Q: The target is 2-hydroxychromene-2-carboxylate isomerase from Nannocystis, or possibly one domain of it.

Target sequence: MADTIEFFFDVISPYVYLADTLLPGLRSRHPDLEIVHRPILFAGLLKHWGQLGPAEIPSKRVFMFKDILRRAAEQGVPLRGPASHPFNPLTAQRAILAAPPEQRAAATTAIARAGWGEGAELGDPAVLVAALDRAGLPGAALVARAGDPDIKAALVAETEQAIARGVFGVPSFLVRGELVWGQDRLRDVEAILEGRDPVTPDAAAQLLTRPASANRR

Starting minibinder, 67 residues: SKTLAEFTDNLEEAYNLAAEALRLIKEGGATKEERDAILAYMYELGKKAGGIAAVYEHYKALIRSKM

Computed backbone of the complex, before any changes:
């Protein structure tokens, strides 16, 4: 019986790139696993949940860029970083969403690697076309589709659906009903797939139902 | 609060204006006053878009660092 996980992502995140580079290993260890790619808008999550992105706090930004260099070295993948950050991810996310479901993994990898791995400007449509073409995808057609009103509306709808599912950051994985957030937590996704999750509903419920005794104001 | 669709439209407009501002600065076509006006307009769009104000401030800082 095949397992399915949902992968919620926005290529604006370096951790999405890093998570994406780990997915081939996960698929190899779980050959019947289906990964459903859910391109969403990270800025929409920040808007809805009222939170700052990690790069908005100066010391957290410094830590983040050092952290991704450490993780890239550990994983053996390139990380030159994109030509600008933050960059405009809208056309990239919409082009991935416009791809047929079976092409979205390749589209994601091509775009994330071009930016985070190789240093290209992902806000530039010509960069996106070239990256998709190198992956054997119809780059010009996909990037053209990204401008269509129905694709723009679809990215909004995907983001709204992710919010309704409780997604608050990227990358996020939904696995057997459990929401797992972070590139560094793919090991927890795998533990859940293998029936090794130590979390029980009772233990979680006990912590979640504790009363508040203070408010930060 | 604004719908997510409305937020996304405002965000896209802010990004397009940031890209145009960077092009103008790089090509030497904008006066200081024009650059400042573009940045001020981008700030107002960021406020309308809600939680993207820090994105707008980052673009503003990036443009200034290249001047």

What is the site like?

A: It spans helices and loops, with nonpolar patches beside charged side chains. The binder initially meets it mostly through helix 1. All structures and outcomes here are predicted rather than measured, so real binding may differ.

Q: How would you summarise the effect of L4F/L11F?

A: Greatly reduced binding is predicted. The binder's L4 rests against target G44, V156, T159 and E160, and its L11 against target L41. The variant cannot be placed reliably. The rings may be too bulky, though either substitution could be responsible. The starting design stays.

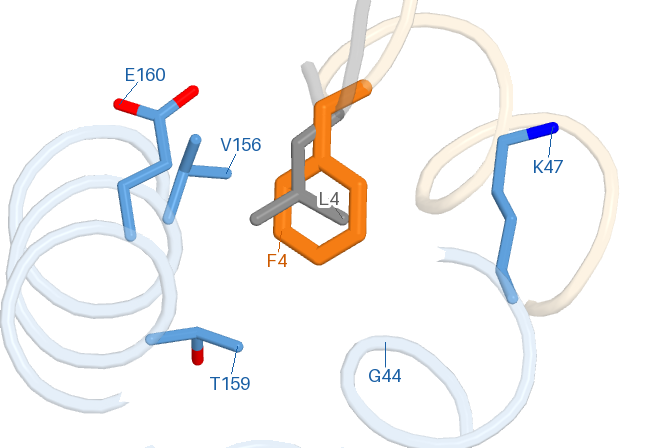
L4F is shown near target G44, V156, T159 and E160, with the old side chain gray, the new one orange and target residues blue. Here and below, any dashes link polar atoms that lie close in one sampled model; some don't hold up in repeat predictions, and the text doesn't count them.

Q: What is your verdict on L4K/H58E: a help, a hindrance, or neither?

A: A major hindrance, by prediction. Binder H58, on helix 3, only grazes target H85, while binder L4 is well packed. No dependable pose remains, perhaps because lysine brings charge into leucine's snug position, though H58E may contribute.

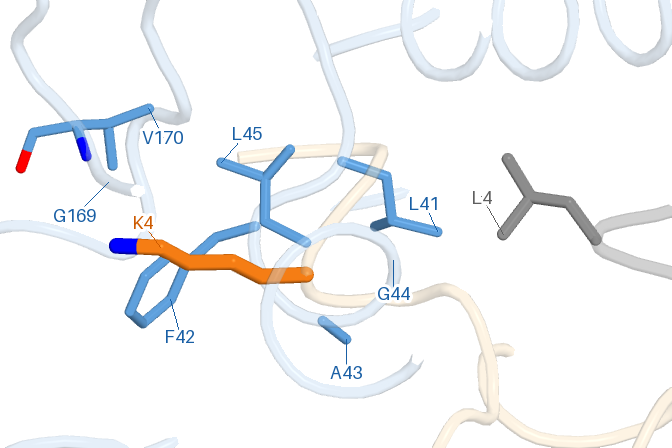
L4K is overlaid on the earlier pose, near target L41, A43 and G44.

Q: Quick check on E12F/H58L: gain, loss, or wash?

A: A large predicted loss. Binder E12 lies against target L90 and forms salt bridges with R94 and K152. Phenylalanine cannot pair with those charges, which may be why the docking becomes uncertain, but its effect is not separated from H58L's.

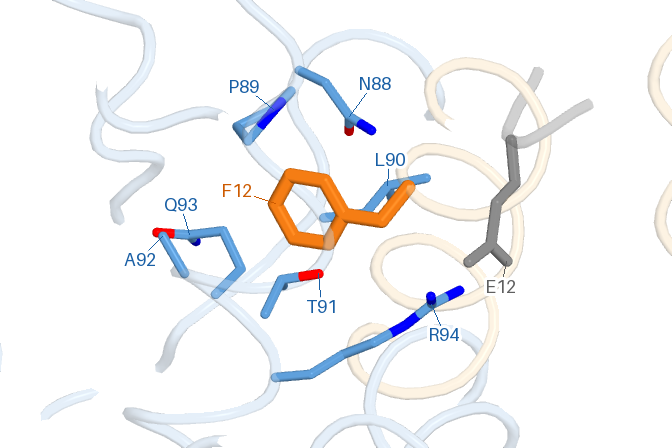
E12F is overlaid on the earlier pose, near target L90 and R94.

Q: Does L11I/E12Y weaken the interaction?

A: Yes, the modelled interaction weakens sharply, leaving no clear binding mode. Tyrosine removes the charge facing target R94 and K152, while isoleucine changes the shape presented to L41. Either could matter.

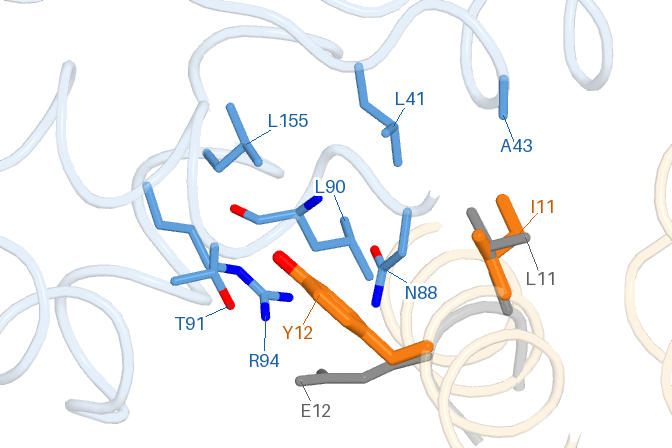
L11I/E12Y is overlaid on the earlier pose, near target L41, L90 and R94.

Q: What is the binding consequence of K2L/V55L?

A: Enhanced binding is predicted. In the binder's opening loop, K2 only brushes target K47, whereas L2 makes a backbone hydrogen bond to it. Removing a positive charge may let the loop approach that lysine. Binder position 55, on helix 3, skims target P86 both before and after. Neither substitution earns sole credit, and both carry forward in the best design so far.

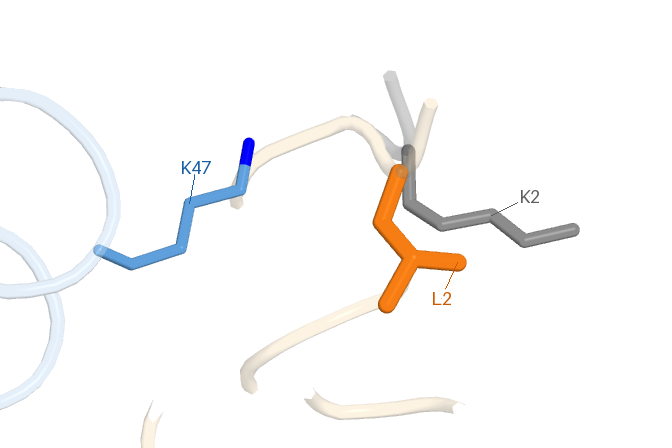
K2L is shown beside target K47.

Q: Is F7A/L55Y a help, a hindrance, or neither?

A: A severe hindrance in the prediction. Binder F7 covers target A43, G44 and K47, where small residues plausibly let a ring lie close to the helix. Alanine probably cannot cover that surface, and tyrosine adds bulk near target P86. The variant has no trustworthy placement.

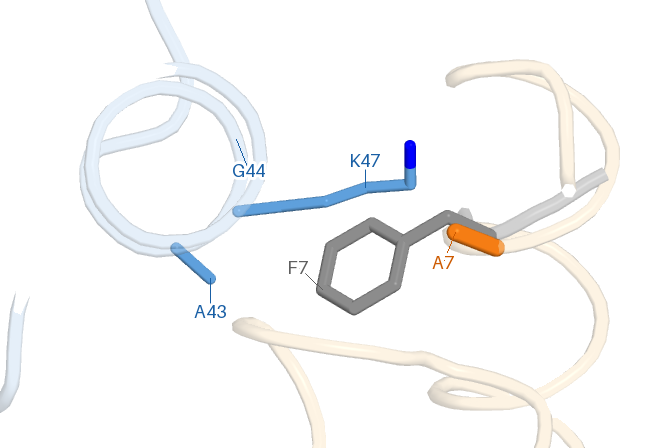
F7A is shown with target A43, G44 and K47.

Q: And F7S/L55R: gain, loss, or wash?

A: A heavy computed loss, with the pose unresolved. Small, polar serine seems a poor replacement for the ring against target A43, G44 and K47, although the arginine near P86 may share the blame.

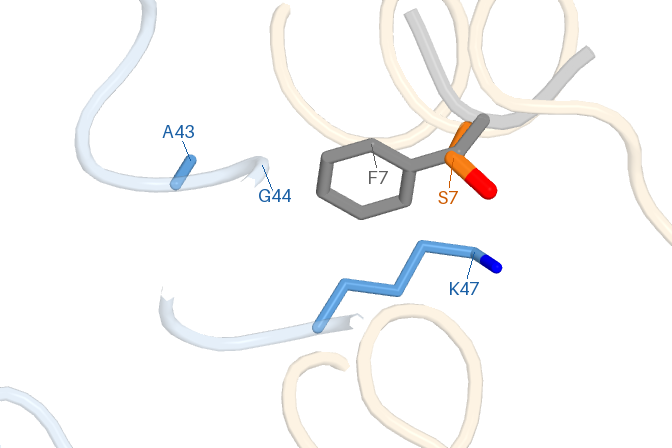
F7S is shown with target A43, G44 and K47.

Q: Does A5Y/E12W weaken the interaction?

A: Yes, it is expected to weaken greatly. Binder A5 lightly touches target V156, and no convincing pose shows where tyrosine would go. Tryptophan, like the other aromatics at binder position 12, cannot keep the salt bridges, which suggests a shared cause.

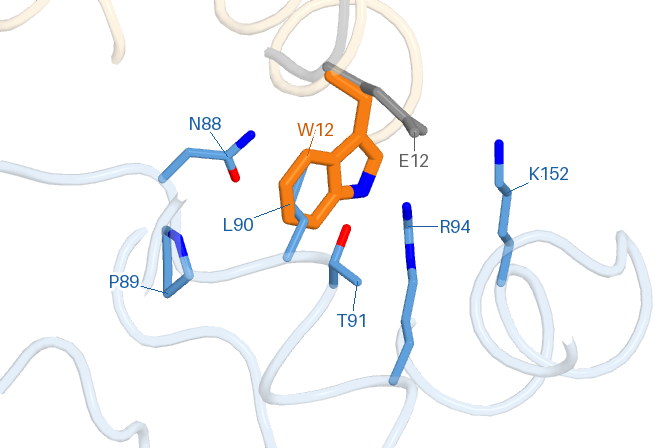
E12W is overlaid on the earlier pose, near target L90, R94 and K152.

Q: Summarise what T8M/L11V does to binding.

A: It reduces predicted binding. Binder T8 sits against target L41 and V156; methionine keeps L41 but trades V156 for A43. The shorter V11 loses leucine's steady contact with target L41. Either shift could loosen helix 1, and neither is kept.

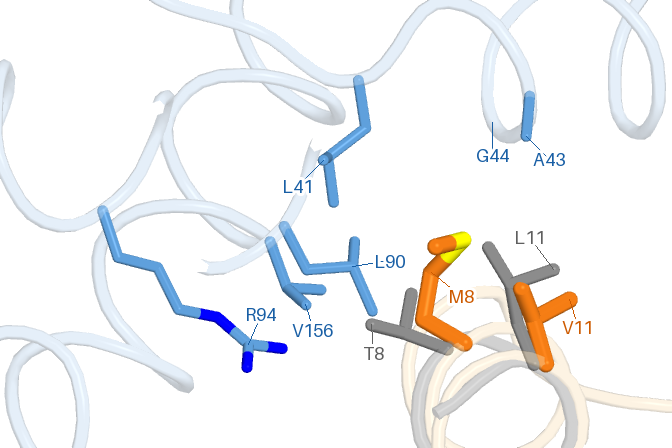
T8M/L11V is shown with target L41, A43 and V156.

Q: Your verdict on A5W/Y15L: help, hindrance, or neither?

A: A strong predicted hindrance. Binder Y15, on helix 1, lies across target N88, P89 and L90, and aromatic rings often stack well on proline. Leucine lacks that flat face, while tryptophan might crowd target V156. The variant's placement is too uncertain to distinguish these explanations.

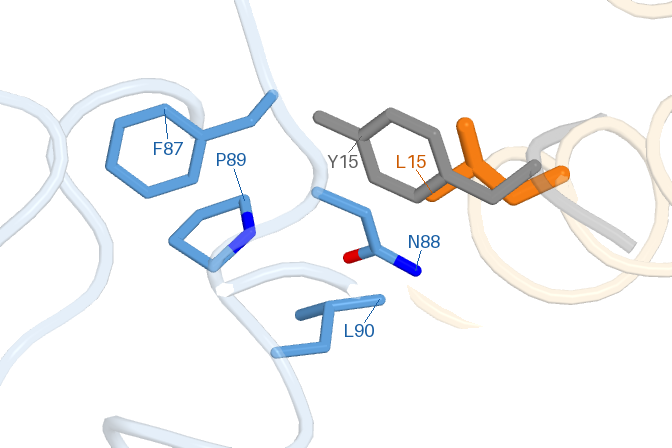
Y15L is shown with target F87, N88, P89 and L90.

Q: Y15N alone: gain, loss, or wash?

A: A large loss in modelled binding, with no reliable pose. This step isolates the tyrosine's importance. Asparagine can form hydrogen bonds, but is probably too small and polar to replace the ring over target P89 and its neighbours. Y15 stays.

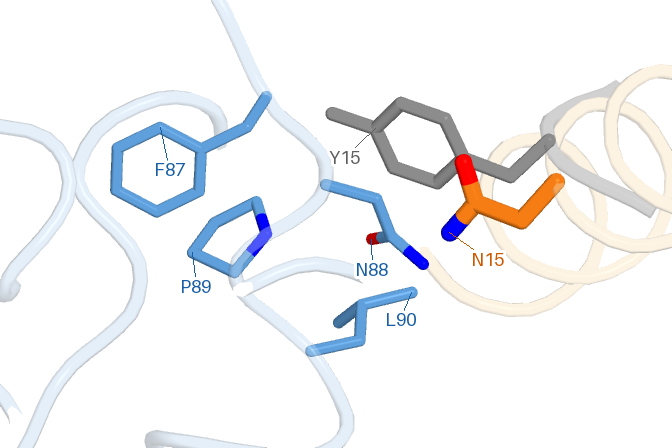
Y15N is shown with target F87, N88, P89 and L90.

Q: Does F7W/T8W weaken the interaction?

A: Yes, the predicted interaction is far weaker. Binder F7 lies on target A43, G44 and K47, and binder T8 on target L41 and V156. Adjacent tryptophans may be too large for those close fits, but without a credible pose, neither can be singled out.

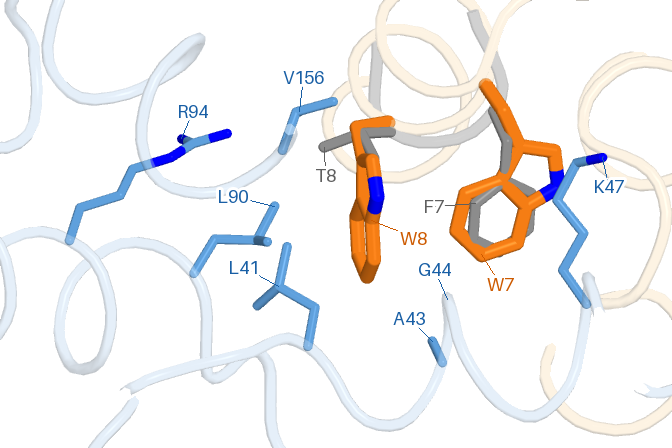
F7W/T8W is shown with target L41, A43, G44, K47 and V156.

Q: What is the binding consequence of G50R?

A: Greatly enhanced binding is predicted. G50, on binder helix 3, has no lasting target contact. Arginine forms a salt bridge with target E56, lies against L52 and hydrogen-bonds to the backbone of Q51. Its long stem and charged tip appear to supply an anchor away from helix 1.

Elsewhere, binder Y15 leaves target L90 to pack against F87 and hydrogen-bond to its backbone. Binder L11 loosens from target L41, and binder A54 stops packing against target E56. G50R joins the best design so far.

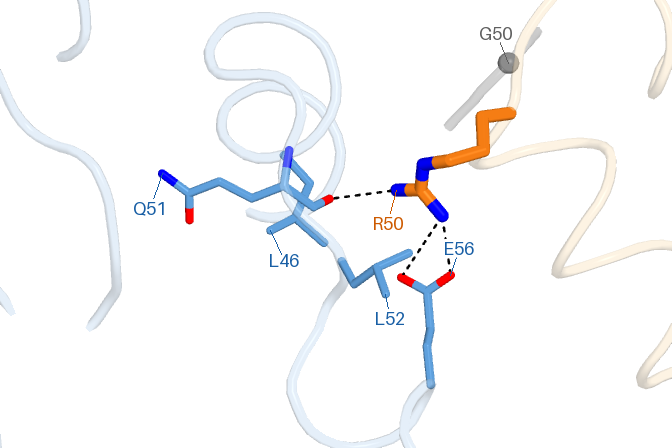
G50R is shown with target L46, Q51, L52 and E56.

Q: Is L11Q a help, a hindrance, or neither?

A: A major hindrance to computed binding. Binder L11 now only grazes target L41 and A43, and glutamine brushes just A43. Other contacts shift too: binder Y15 loses its hydrogen bond to target F87, binder R50 trades target L52 for L46, and binder A54 replaces H58 against target P86. Leucine may help seat the whole interface in a way that a polar amide beside this nonpolar patch cannot. L11 stays.

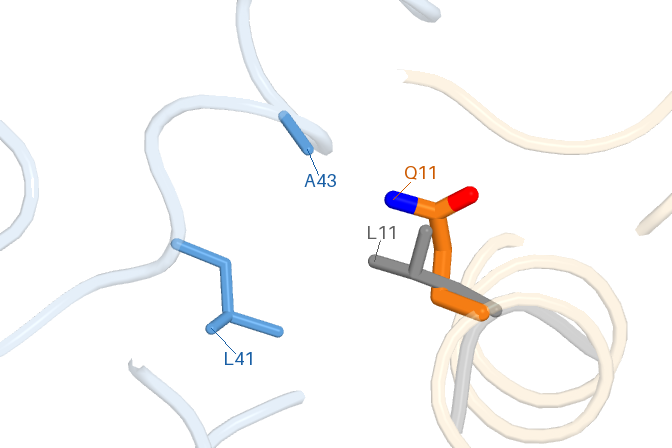
L11Q is shown with target L41 and A43.

Q: Quick check on R35I/G51Y: gain, loss, or wash?

A: A predicted gain. G51, on binder helix 3, makes no stable contact, whereas tyrosine settles against target A43, L46 and E56, plausibly filling a gap beside the arginine anchor. Binder position 35, on helix 2, has no persistent target contact as either residue. The contacts point to G51Y, but no variant separates it from R35I. Both are kept.

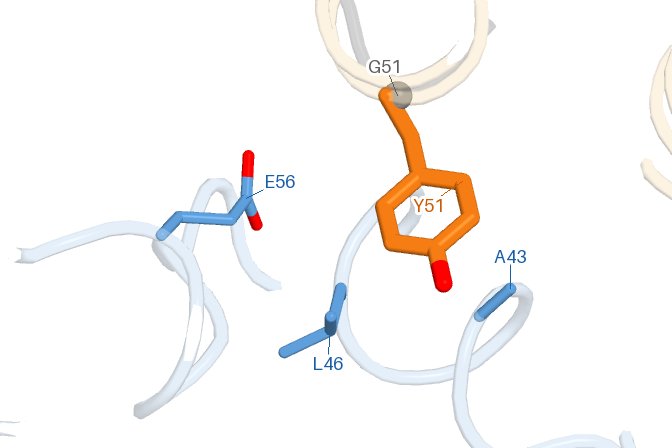
G51Y is shown with target A43, L46 and E56.

Q: Which design ranks best overall?

A: The one carrying K2L/R35I/G50R/G51Y/V55L. It is predicted to bind far better than the start, with a confidently modelled interface.

Final sequence: SLTLAEFTDNLEEAYNLAAEALRLIKEGGATKEEIDAILAYMYELGKKARYIAALYEHYKALIRSKM

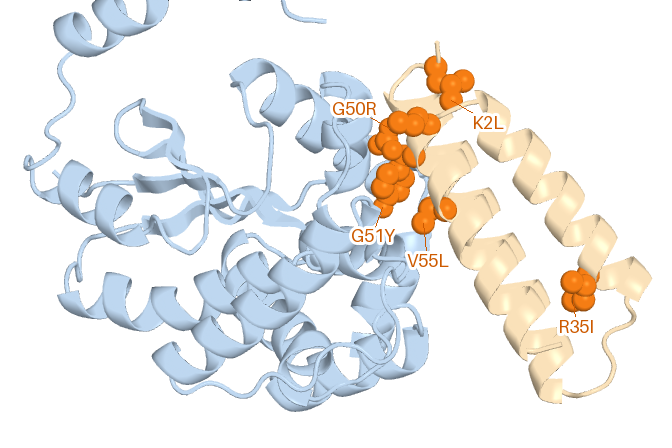
The final complex is shown with the target pale blue, the binder pale orange and the side chains that differ from the start as orange spheres.

Q: What does this target want from a binder?

A: The predictions favor a closely fitted helix 1. That means leucine at binder position 4 against target G44 and V156, phenylalanine at 7 over target A43, G44 and K47, and a compact threonine at 8 and leucine at 11 beside target L41. Glutamate at 12 pairs with target R94 and K152, while tyrosine at 15 covers the target loop from F87 to P89.

On helix 3, they favor arginine at 50, reaching target Q51, L52 and E56. Tyrosine at 51 and leucine at 55 add packing, and leucine at 2 in the opening loop meets target K47, though each of those three is supported only as part of a pair.

The clearest things to avoid are the polar replacements L11Q and Y15N. Paired substitutions also argue, less directly, against losing the charge at 12, adding charge at 4, shrinking the side chain at 7, or crowding helix 1 with larger rings.